# A nanobody against an actinomycete ASCH domain protein

The surface covered by this nanobody lay across two helical stretches of an ASCH domain-containing protein from Actinomycetes and a glycine-containing, highly charged loop leading into the second. All structures were computed, and every change in binding reflects a model's assessment of the interface rather than a measurement.

Target sequence: MWPRIGALRTLALGTPGELRATLNTLVLAGVKTATAGRLAEYAEEGEELEQVGERLVLVDDNDALAGVVEITGVEVVRFGDVPWEFARAEGEGDRSIEEWRAGHSAYWARLGTPVDDDTPIVCLRLRLVSGGEGGVASGDLGT

Starting nanobody: QVQLQESGGGLVQPGGSLRLSCAASGTIVILLRLGWYRQAPGKERELVASINIYEYAKYAESVEGRFTISRDNVKNTLYLQMNSLKPEDTAMYYCRDLDTGSWGQGTQVTVSS

Folding the sequences together gives this model.
Amino acid sequence: MWPRIGALRTLALGTPGELRATLNTLVLAGVKTATAGRLAEYAEEGEELEQVGERLVLVDDNDALAGVVEITGVEVVRFGDVPWEFARAEGEGDRSIEEWRAGHSAYWARLGTPVDDDTPIVCLRLRLVSGGEGGVASGDLGT
Amino acid sequence: QVQLQESGGGLVQPGGSLRLSCAASGTIVILLRLGWYRQAPGKERELVASINIYEYAKYAESVEGRFTISRDNVKNTLYLQMNSLKPEDTAMYYCRDLDTGSWGQGTQVTVSS
């Protein structure tokens, strides 16, 4: 099961270290408004899908609160069917859906959890509610 | 603003190797996609290799299997390991932040016998 802070599930993006720090920075800047995960991870962790309106605690490598996000969309799609609009919302610099798929396929393969076009992917949409202790700059919410 | 500085160029014999480095610096640096370009005399700059935040790399056909792009996110440094160098690889090599369009100053690679 994923850790909780209070009543809220935590959201740990990417792998620990510089990737997580970069992904967290993108969320805190309002650039990253989507994240993708393997549906199989939910079963492995004994977790249900997130729900629209659910808040999650974005965490750093010390499991400390980096921010709070709210889920604004939840969809499970085949990896090969993930749309460009979702990949663009991830804000990770991909220039096409083909680049997004190639990069994510390589990423999951390196983790020992390879995916193919039929693999179910949880596509979350989210928005920053607050950044750590100070709250969210108005521009970061996609005004 | 990101500032990019290449190093590691030089003169090498055919079949030799070089490792180029590109150090990134700036006030706030978010590095998403990075690339190496090269420009031979009288030719256009061409993309040699690119890499994303997940370390997924793409290569020009002319260098695939011989060159390896990598990044060190702790040091904010981009690398190009160039093996089995050919005279056709002679060029000025530039690193680039592919999202901002920022260029480095370049480092010369000369492959000659």

Residues are numbered sequentially along each chain, without an antibody numbering scheme. Each candidate was made from, and compared with, the best design so far, called the parent.

## 1. L32H/R33K

In the binder's CDR1, Leu32 packed against target Leu26 and Gly93, while Arg33 touched Gly93 near the like-charged target Arg95. L32H/R33K was predicted to be strongly deleterious. No reliable pose emerged. A polar histidine may have suited Leu26 poorly, but the two mutations could not be separated.

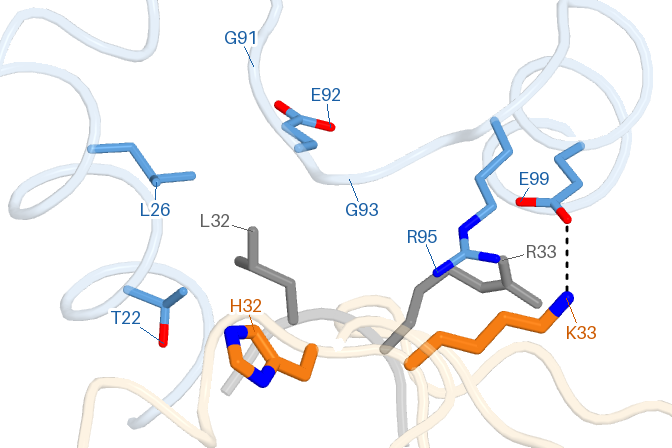
L32H/R33K near target Leu26, Gly93 and Arg95, with old side chains gray, new ones orange and target residues blue. Here and below, any dashes link polar atoms that lie close in one sampled model; the description keeps to bonds found in a majority of the models.

## 2. Y56L/L98I

Binder Tyr56, in CDR2, lay against target Ala102, Gly103 and Ala106, and CDR3's Leu98 shared a backbone hydrogen bond with target Arg95. Y56L/L98I ranked worse. The model could not place it confidently. Small residues leave a flat patch on a helix, which a ring may cover better than leucine.

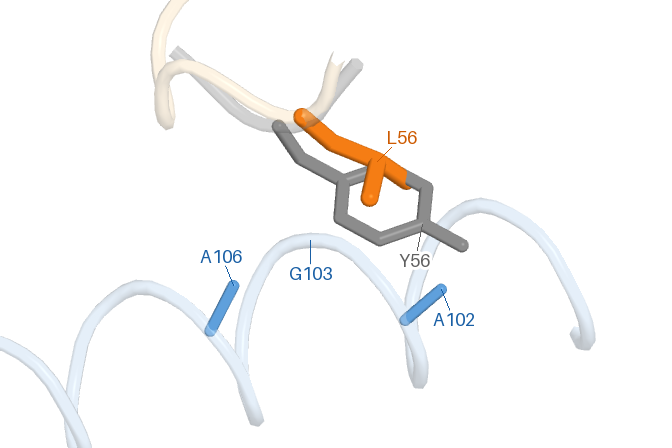
Y56L beside target Ala102, Gly103 and Ala106.

## 3. Y56F/L98R

The same binder residues, Tyr56 on the helix and Leu98 beside target Arg95, became phenylalanine and arginine. This candidate underperformed badly in silico. Its pose was uncertain; repulsion between the arginines and loss of the tyrosine hydroxyl were both possible causes.

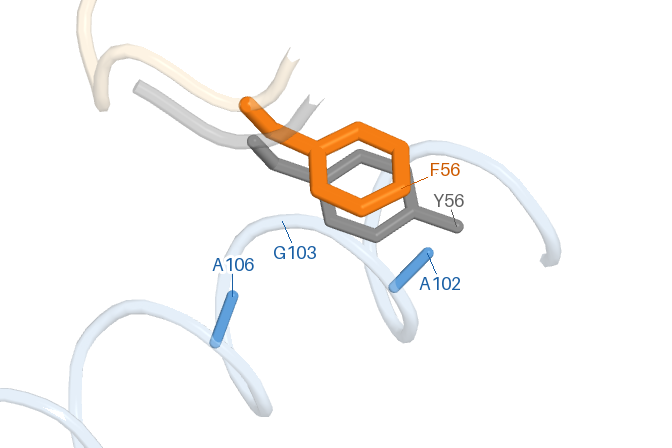
Y56F with target Ala102, Gly103 and Ala106.

## 4. D99Y

Binder Asp99, in CDR3, formed a salt bridge with target Arg95. D99Y was predicted to stabilize the complex greatly and became the parent. The tyrosine packed on target Gly93, and binder Arg33 now paired with target Asp94 and Glu99. Binder Ile53 lost contact with target Leu19, and Leu98 its hydrogen bond to Arg95. Covering the glycine, together with Arg33's new partners, apparently outweighed those losses and the missing salt bridge.

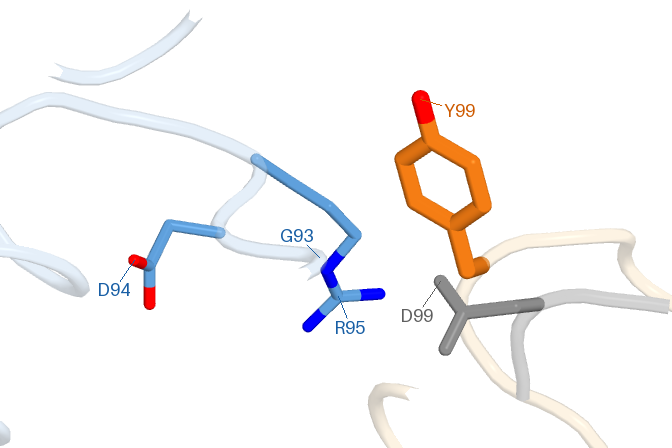
D99Y beside target Gly93, Asp94 and Arg95.

## 5. R33W/Y99Q

Binder Arg33 bridged to target Asp94 and Glu99 but remained near Arg95, while binder Tyr99 rested on Gly93. R33W/Y99Q was predicted to be beneficial and was carried forward. Trp33 packed on target Gly93 and Glu99 and hydrogen-bonded to Asp94; binder Gln99 kept the Gly93 contact. Binder Ile53 regained Leu19, and binder Lys58 paired with target Glu99, though near Arg95. Binder Asn73 lost a hydrogen bond to Thr22. The indole plausibly supplied a broad surface and an uncharged donor, although credit belonged to the pair.

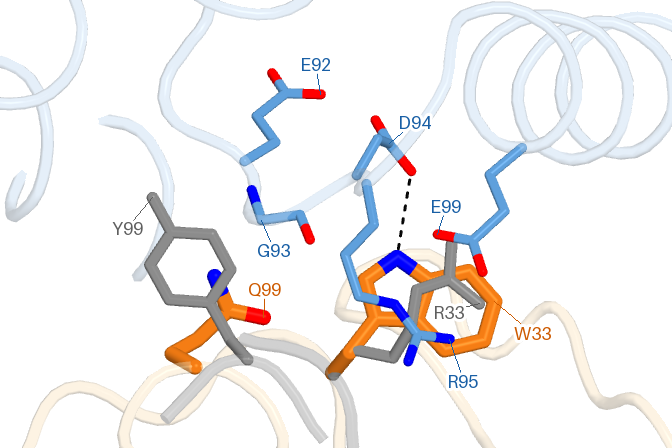
R33W/Y99Q against the target segment from Glu92 to Glu99.

## 6. N52D/Y54F

In CDR2, Asn52 only grazed target Asp94 and Gly103. Tyr54 packed among target Leu19, Glu92, His104 and Tyr107, with a hydrogen bond to Glu92 and a backbone one with Arg110. N52D/Y54F was predicted to be highly damaging. No dependable pose was found. Phenylalanine lacks the hydroxyl that could bond to Glu92, and aspartate may have been repelled by Asp94.

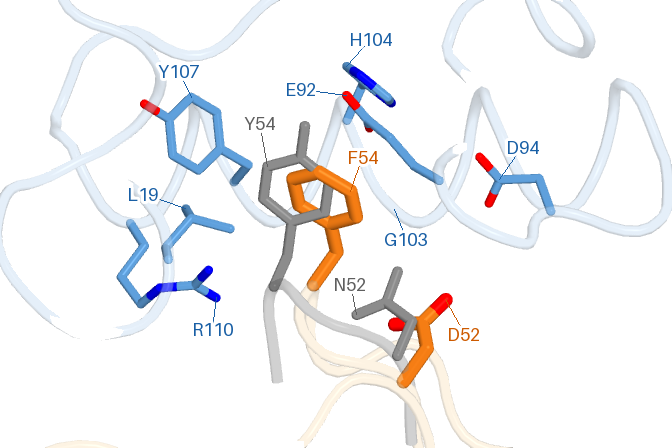
N52D/Y54F among target Glu92, Asp94, His104 and Tyr107.

## 7. L32F/Y56F

Binder Leu32 now touched target Leu26, Glu92 and Gly93, and Tyr56 still covered the patch around Gly103. Changing both to phenylalanine ranked far worse. The binding mode was unresolved. A ring might have crowded position 32, but Y56F had also appeared in an earlier unfavorable pair.

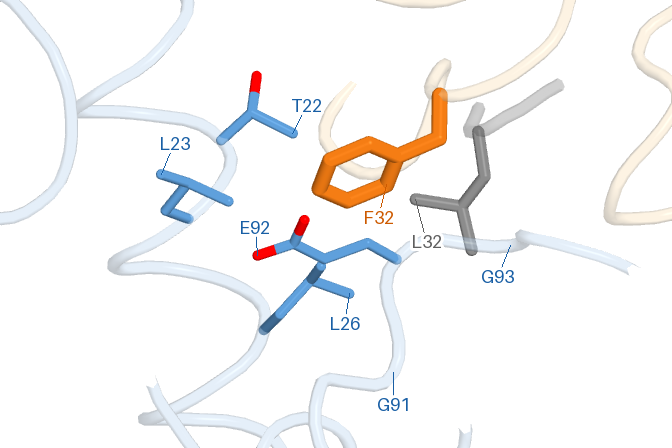
L32F near target Leu26, Glu92 and Gly93.

## 8. I53Y/Y56K

Binder Ile53, in CDR2, contacted target Leu19, Thr22 and Glu92, while Tyr56 lay on the second helix. I53Y/Y56K was predicted to destabilize the complex severely. No convincing pose resulted. Tyrosine may have been too bulky at 53, and lysine a poor cover for the alanines.

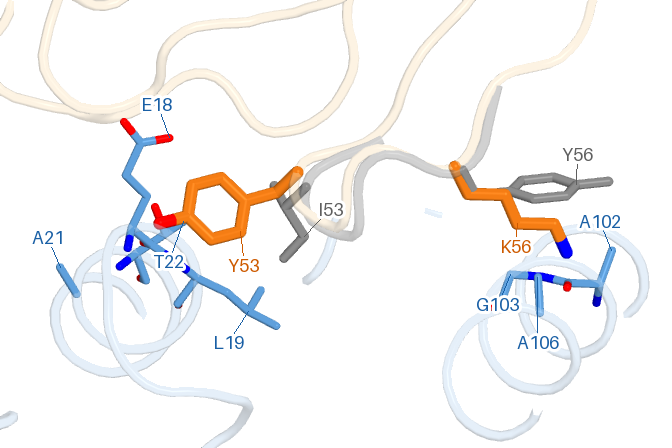
I53Y/Y56K laid onto the parent's pose, near target Leu19, Thr22, Gly103 and Ala106.

## 9. Y54H/Y56H

Binder Tyr54, bonded to target Glu92, and Tyr56, against Gly103, both became histidine. The candidate underperformed by a wide margin in silico. It could not be positioned reliably, perhaps because smaller, more polar rings buried less nonpolar surface.

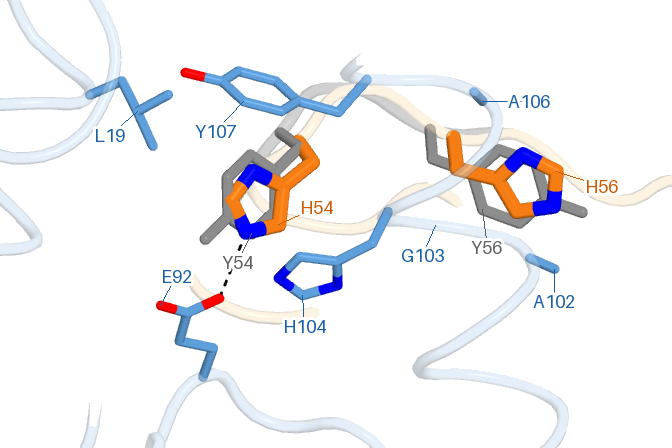
Y54H/Y56H with target Glu92, Gly103, His104 and Tyr107.

## 10. T100S

Binder Thr100, in CDR3, had no persistent contact with the target. T100S was predicted to be neutral, and the parent was kept. Serine made no lasting contact either, so the missing methyl group probably mattered little.

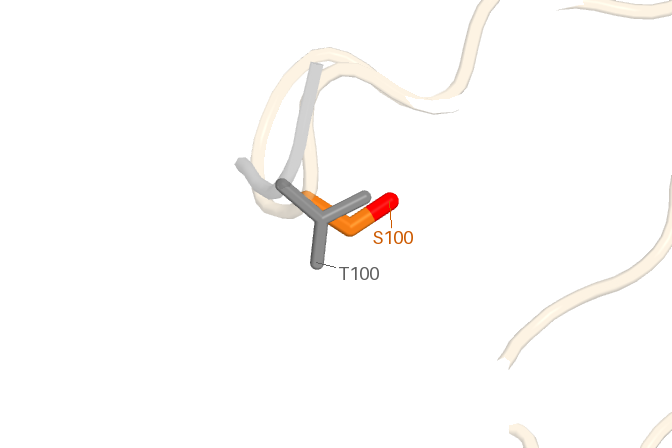
T100S, with no target residue close enough to be drawn.

## 11. Y54R/Y56N

Binder Tyr54 sat between target Leu19 and Tyr107, bonded to Glu92, and Tyr56 lay over Gly103. Y54R/Y56N was predicted to be very deleterious. Its placement was uncertain. Losing both aromatic faces probably cost more than any attraction between arginine and Glu92 could repay.

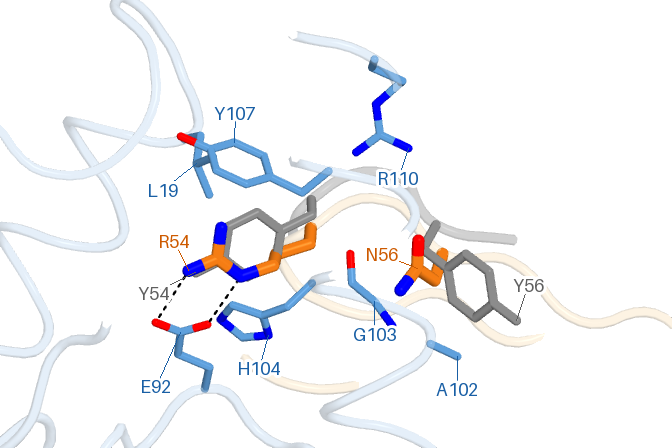
Y54R/Y56N near target Leu19, Glu92, Gly103 and Tyr107.

## 12. W33Y

Binder Trp33 packed on target Gly93 and Glu99 and hydrogen-bonded to Asp94. W33Y ranked much worse. Tyrosine lay against target Arg95 and Glu99, bonding to the latter, and left Gly93 and Asp94. Binder Lys58 lost its salt bridge, and Ile53 its contact with Thr22. This single mutation suggested that the indole's shape and donor position mattered beyond aromaticity.

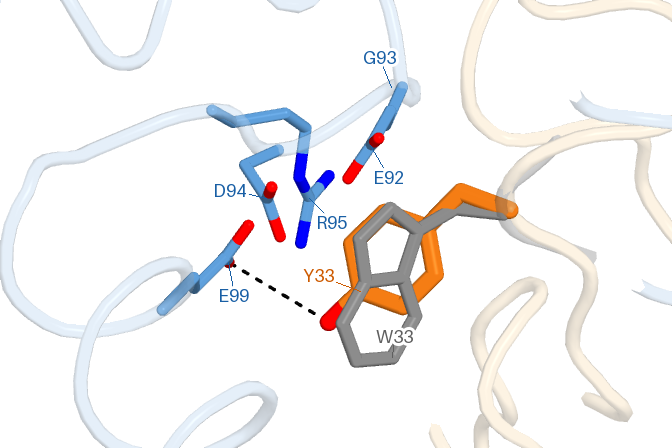
W33Y beside target Gly93, Asp94, Arg95 and Glu99.

## 13. Y54R/Y56I

Binder Tyr54, bonded to target Glu92, again became arginine, while Tyr56, on Ala102, Gly103 and Ala106, became isoleucine. The pair was predicted to be strongly destabilizing. Arg54 formed a salt bridge with Glu92 and kept most neighbors, but approached target Lys32. Ile56 exchanged Ala102 for Tyr107. Charge repulsion and lost ring packing may have outweighed the new ion pair.

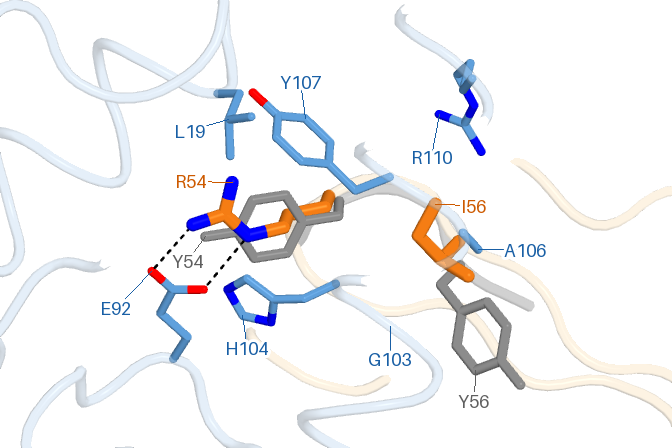
Y54R/Y56I among target Glu92, Gly103, Ala106 and Tyr107.

## 14. W33D/Q99S

Binder Trp33 and Gln99 both covered target Gly93, with Trp33 also engaging Asp94 and Glu99. W33D/Q99S underperformed markedly in silico. Asp33 paired with target Arg95 but sat near the like-charged Glu99, Ser99 scarcely reached Gly93, and binder Ile53 lost Thr22. The short side chains seemingly left the loop uncovered.

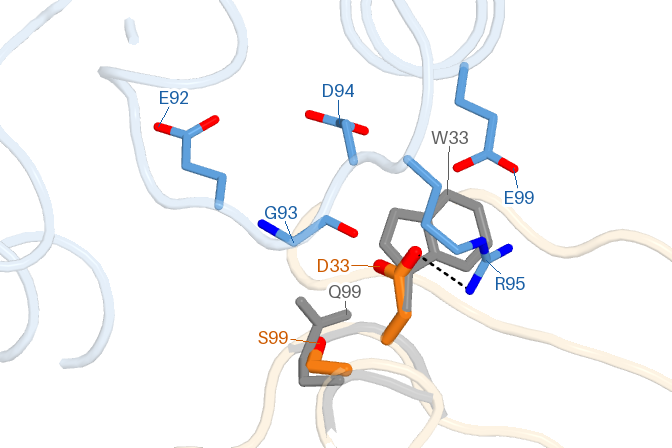
W33D/Q99S with target Gly93, Arg95 and Glu99.

## 15. L32I

Binder Leu32 packed against target Leu26, Glu92 and Gly93. Its isomeric replacement, L32I, was predicted to be highly damaging. Isoleucine lost Gly93, as did binder Gln99, and Trp33's hydrogen bond moved from Asp94 to the Gly93 backbone. Binder Tyr56 lost Ala106, although Ile53 gained Leu23. Branching closer to the backbone probably shifted the fit against the loop.

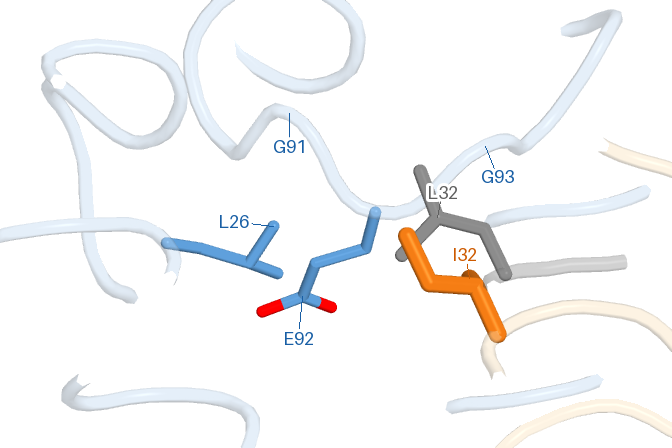
L32I beside target Leu26, Glu92 and Gly93.

## 16. I28G/L98E

Binder Ile28, in CDR1, made no steady target contact, and Leu98 only brushed target Arg95. I28G/L98E was predicted to be advantageous and became the parent. Glu98 formed a salt bridge with Arg95, and binder Ile30 gained target Leu26. The charge pair was the likeliest explanation, but Gly28, though itself out of contact, may have let CDR1 settle differently.

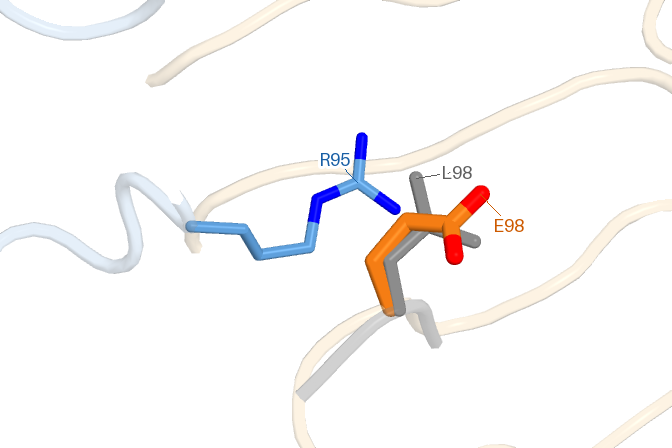
L98E beside target Arg95.

## 17. W33F/I53L

Binder Trp33 engaged target Gly93, Asp94 and Glu99, and Ile53 touched Leu19, Thr22, Leu23 and Glu92. W33F/I53L ranked far worse. Leu53 kept the same neighbors, whereas Phe33 lay on target Arg95 and Glu99 without a hydrogen bond, and binder Lys58 lost its salt bridge. The resemblance to W33Y pointed toward position 33 as the main cause.

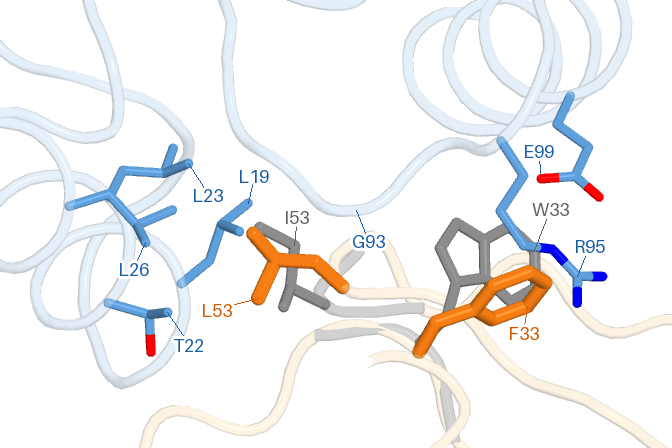
W33F/I53L near target Leu19, Leu23, Gly93, Arg95 and Glu99.

## 18. I53L/Y54H

Binder Ile53 packed along the first helix and on target Glu92, beside Tyr54 in its niche by His104 and Tyr107. I53L/Y54H was predicted to be deleterious. Leu53 retained only Leu19. His54 preserved the hydrogen bonds but stopped packing on Glu92 and His104, and framework Asn73 and Val74 lost backbone hydrogen bonds with target Glu18. Hydrogen bonding apparently could not compensate for looser packing.

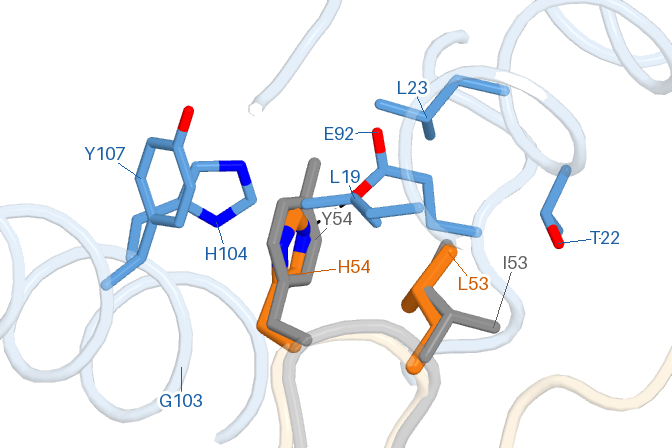
I53L/Y54H among target Leu19, Thr22, Glu92, His104 and Tyr107.

## The resulting design and the target's preferences

The best design was candidate 16, carrying I28G/R33W/L98E/D99Q relative to the start. It ranked far better than the starting nanobody, with a confidently modelled interface.

Final nanobody: QVQLQESGGGLVQPGGSLRLSCAASGTGVILLWLGWYRQAPGKERELVASINIYEYAKYAESVEGRFTISRDNVKNTLYLQMNSLKPEDTAMYYCRDEQTGSWGQGTQVTVSS

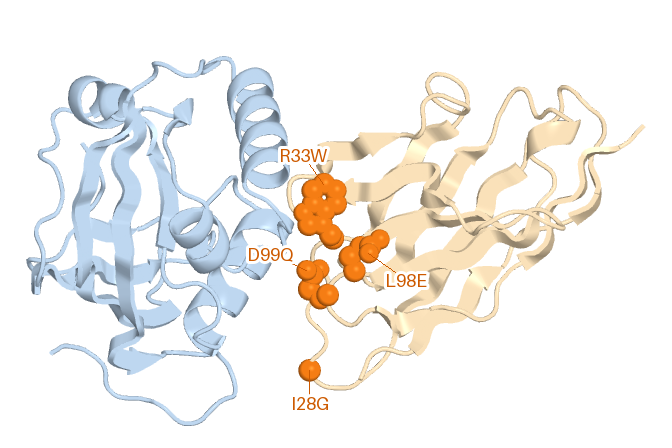
The final complex, with the target pale blue, the binder pale orange and side chains that differ from the start as orange spheres.

The predictions favored close coverage of the target loop around Gly93. That meant leucine at binder position 32, tryptophan at 33 to pack and donate a hydrogen bond to Asp94, and an uncharged residue long enough to reach Gly93, such as glutamine or tyrosine, at 99. Target Arg95 appeared well served by glutamate at 98, introduced together with Gly28, while binder Lys58 paired with target Glu99.

On the helices, the favored design kept Ile30 and Ile53 against the first, Tyr54 between them and bonded to Glu92, and Tyr56 over Ala102, Gly103 and Ala106. Framework Asn73 and Val74 held target Glu18. Positions 53, 54 and 56 were only changed in pairs, so their individual requirements remained less certain.

The predictions argued against smaller rings at 33, even an isomeric swap at 32, replacing the CDR2 tyrosines, and gaining a salt bridge at the expense of packing.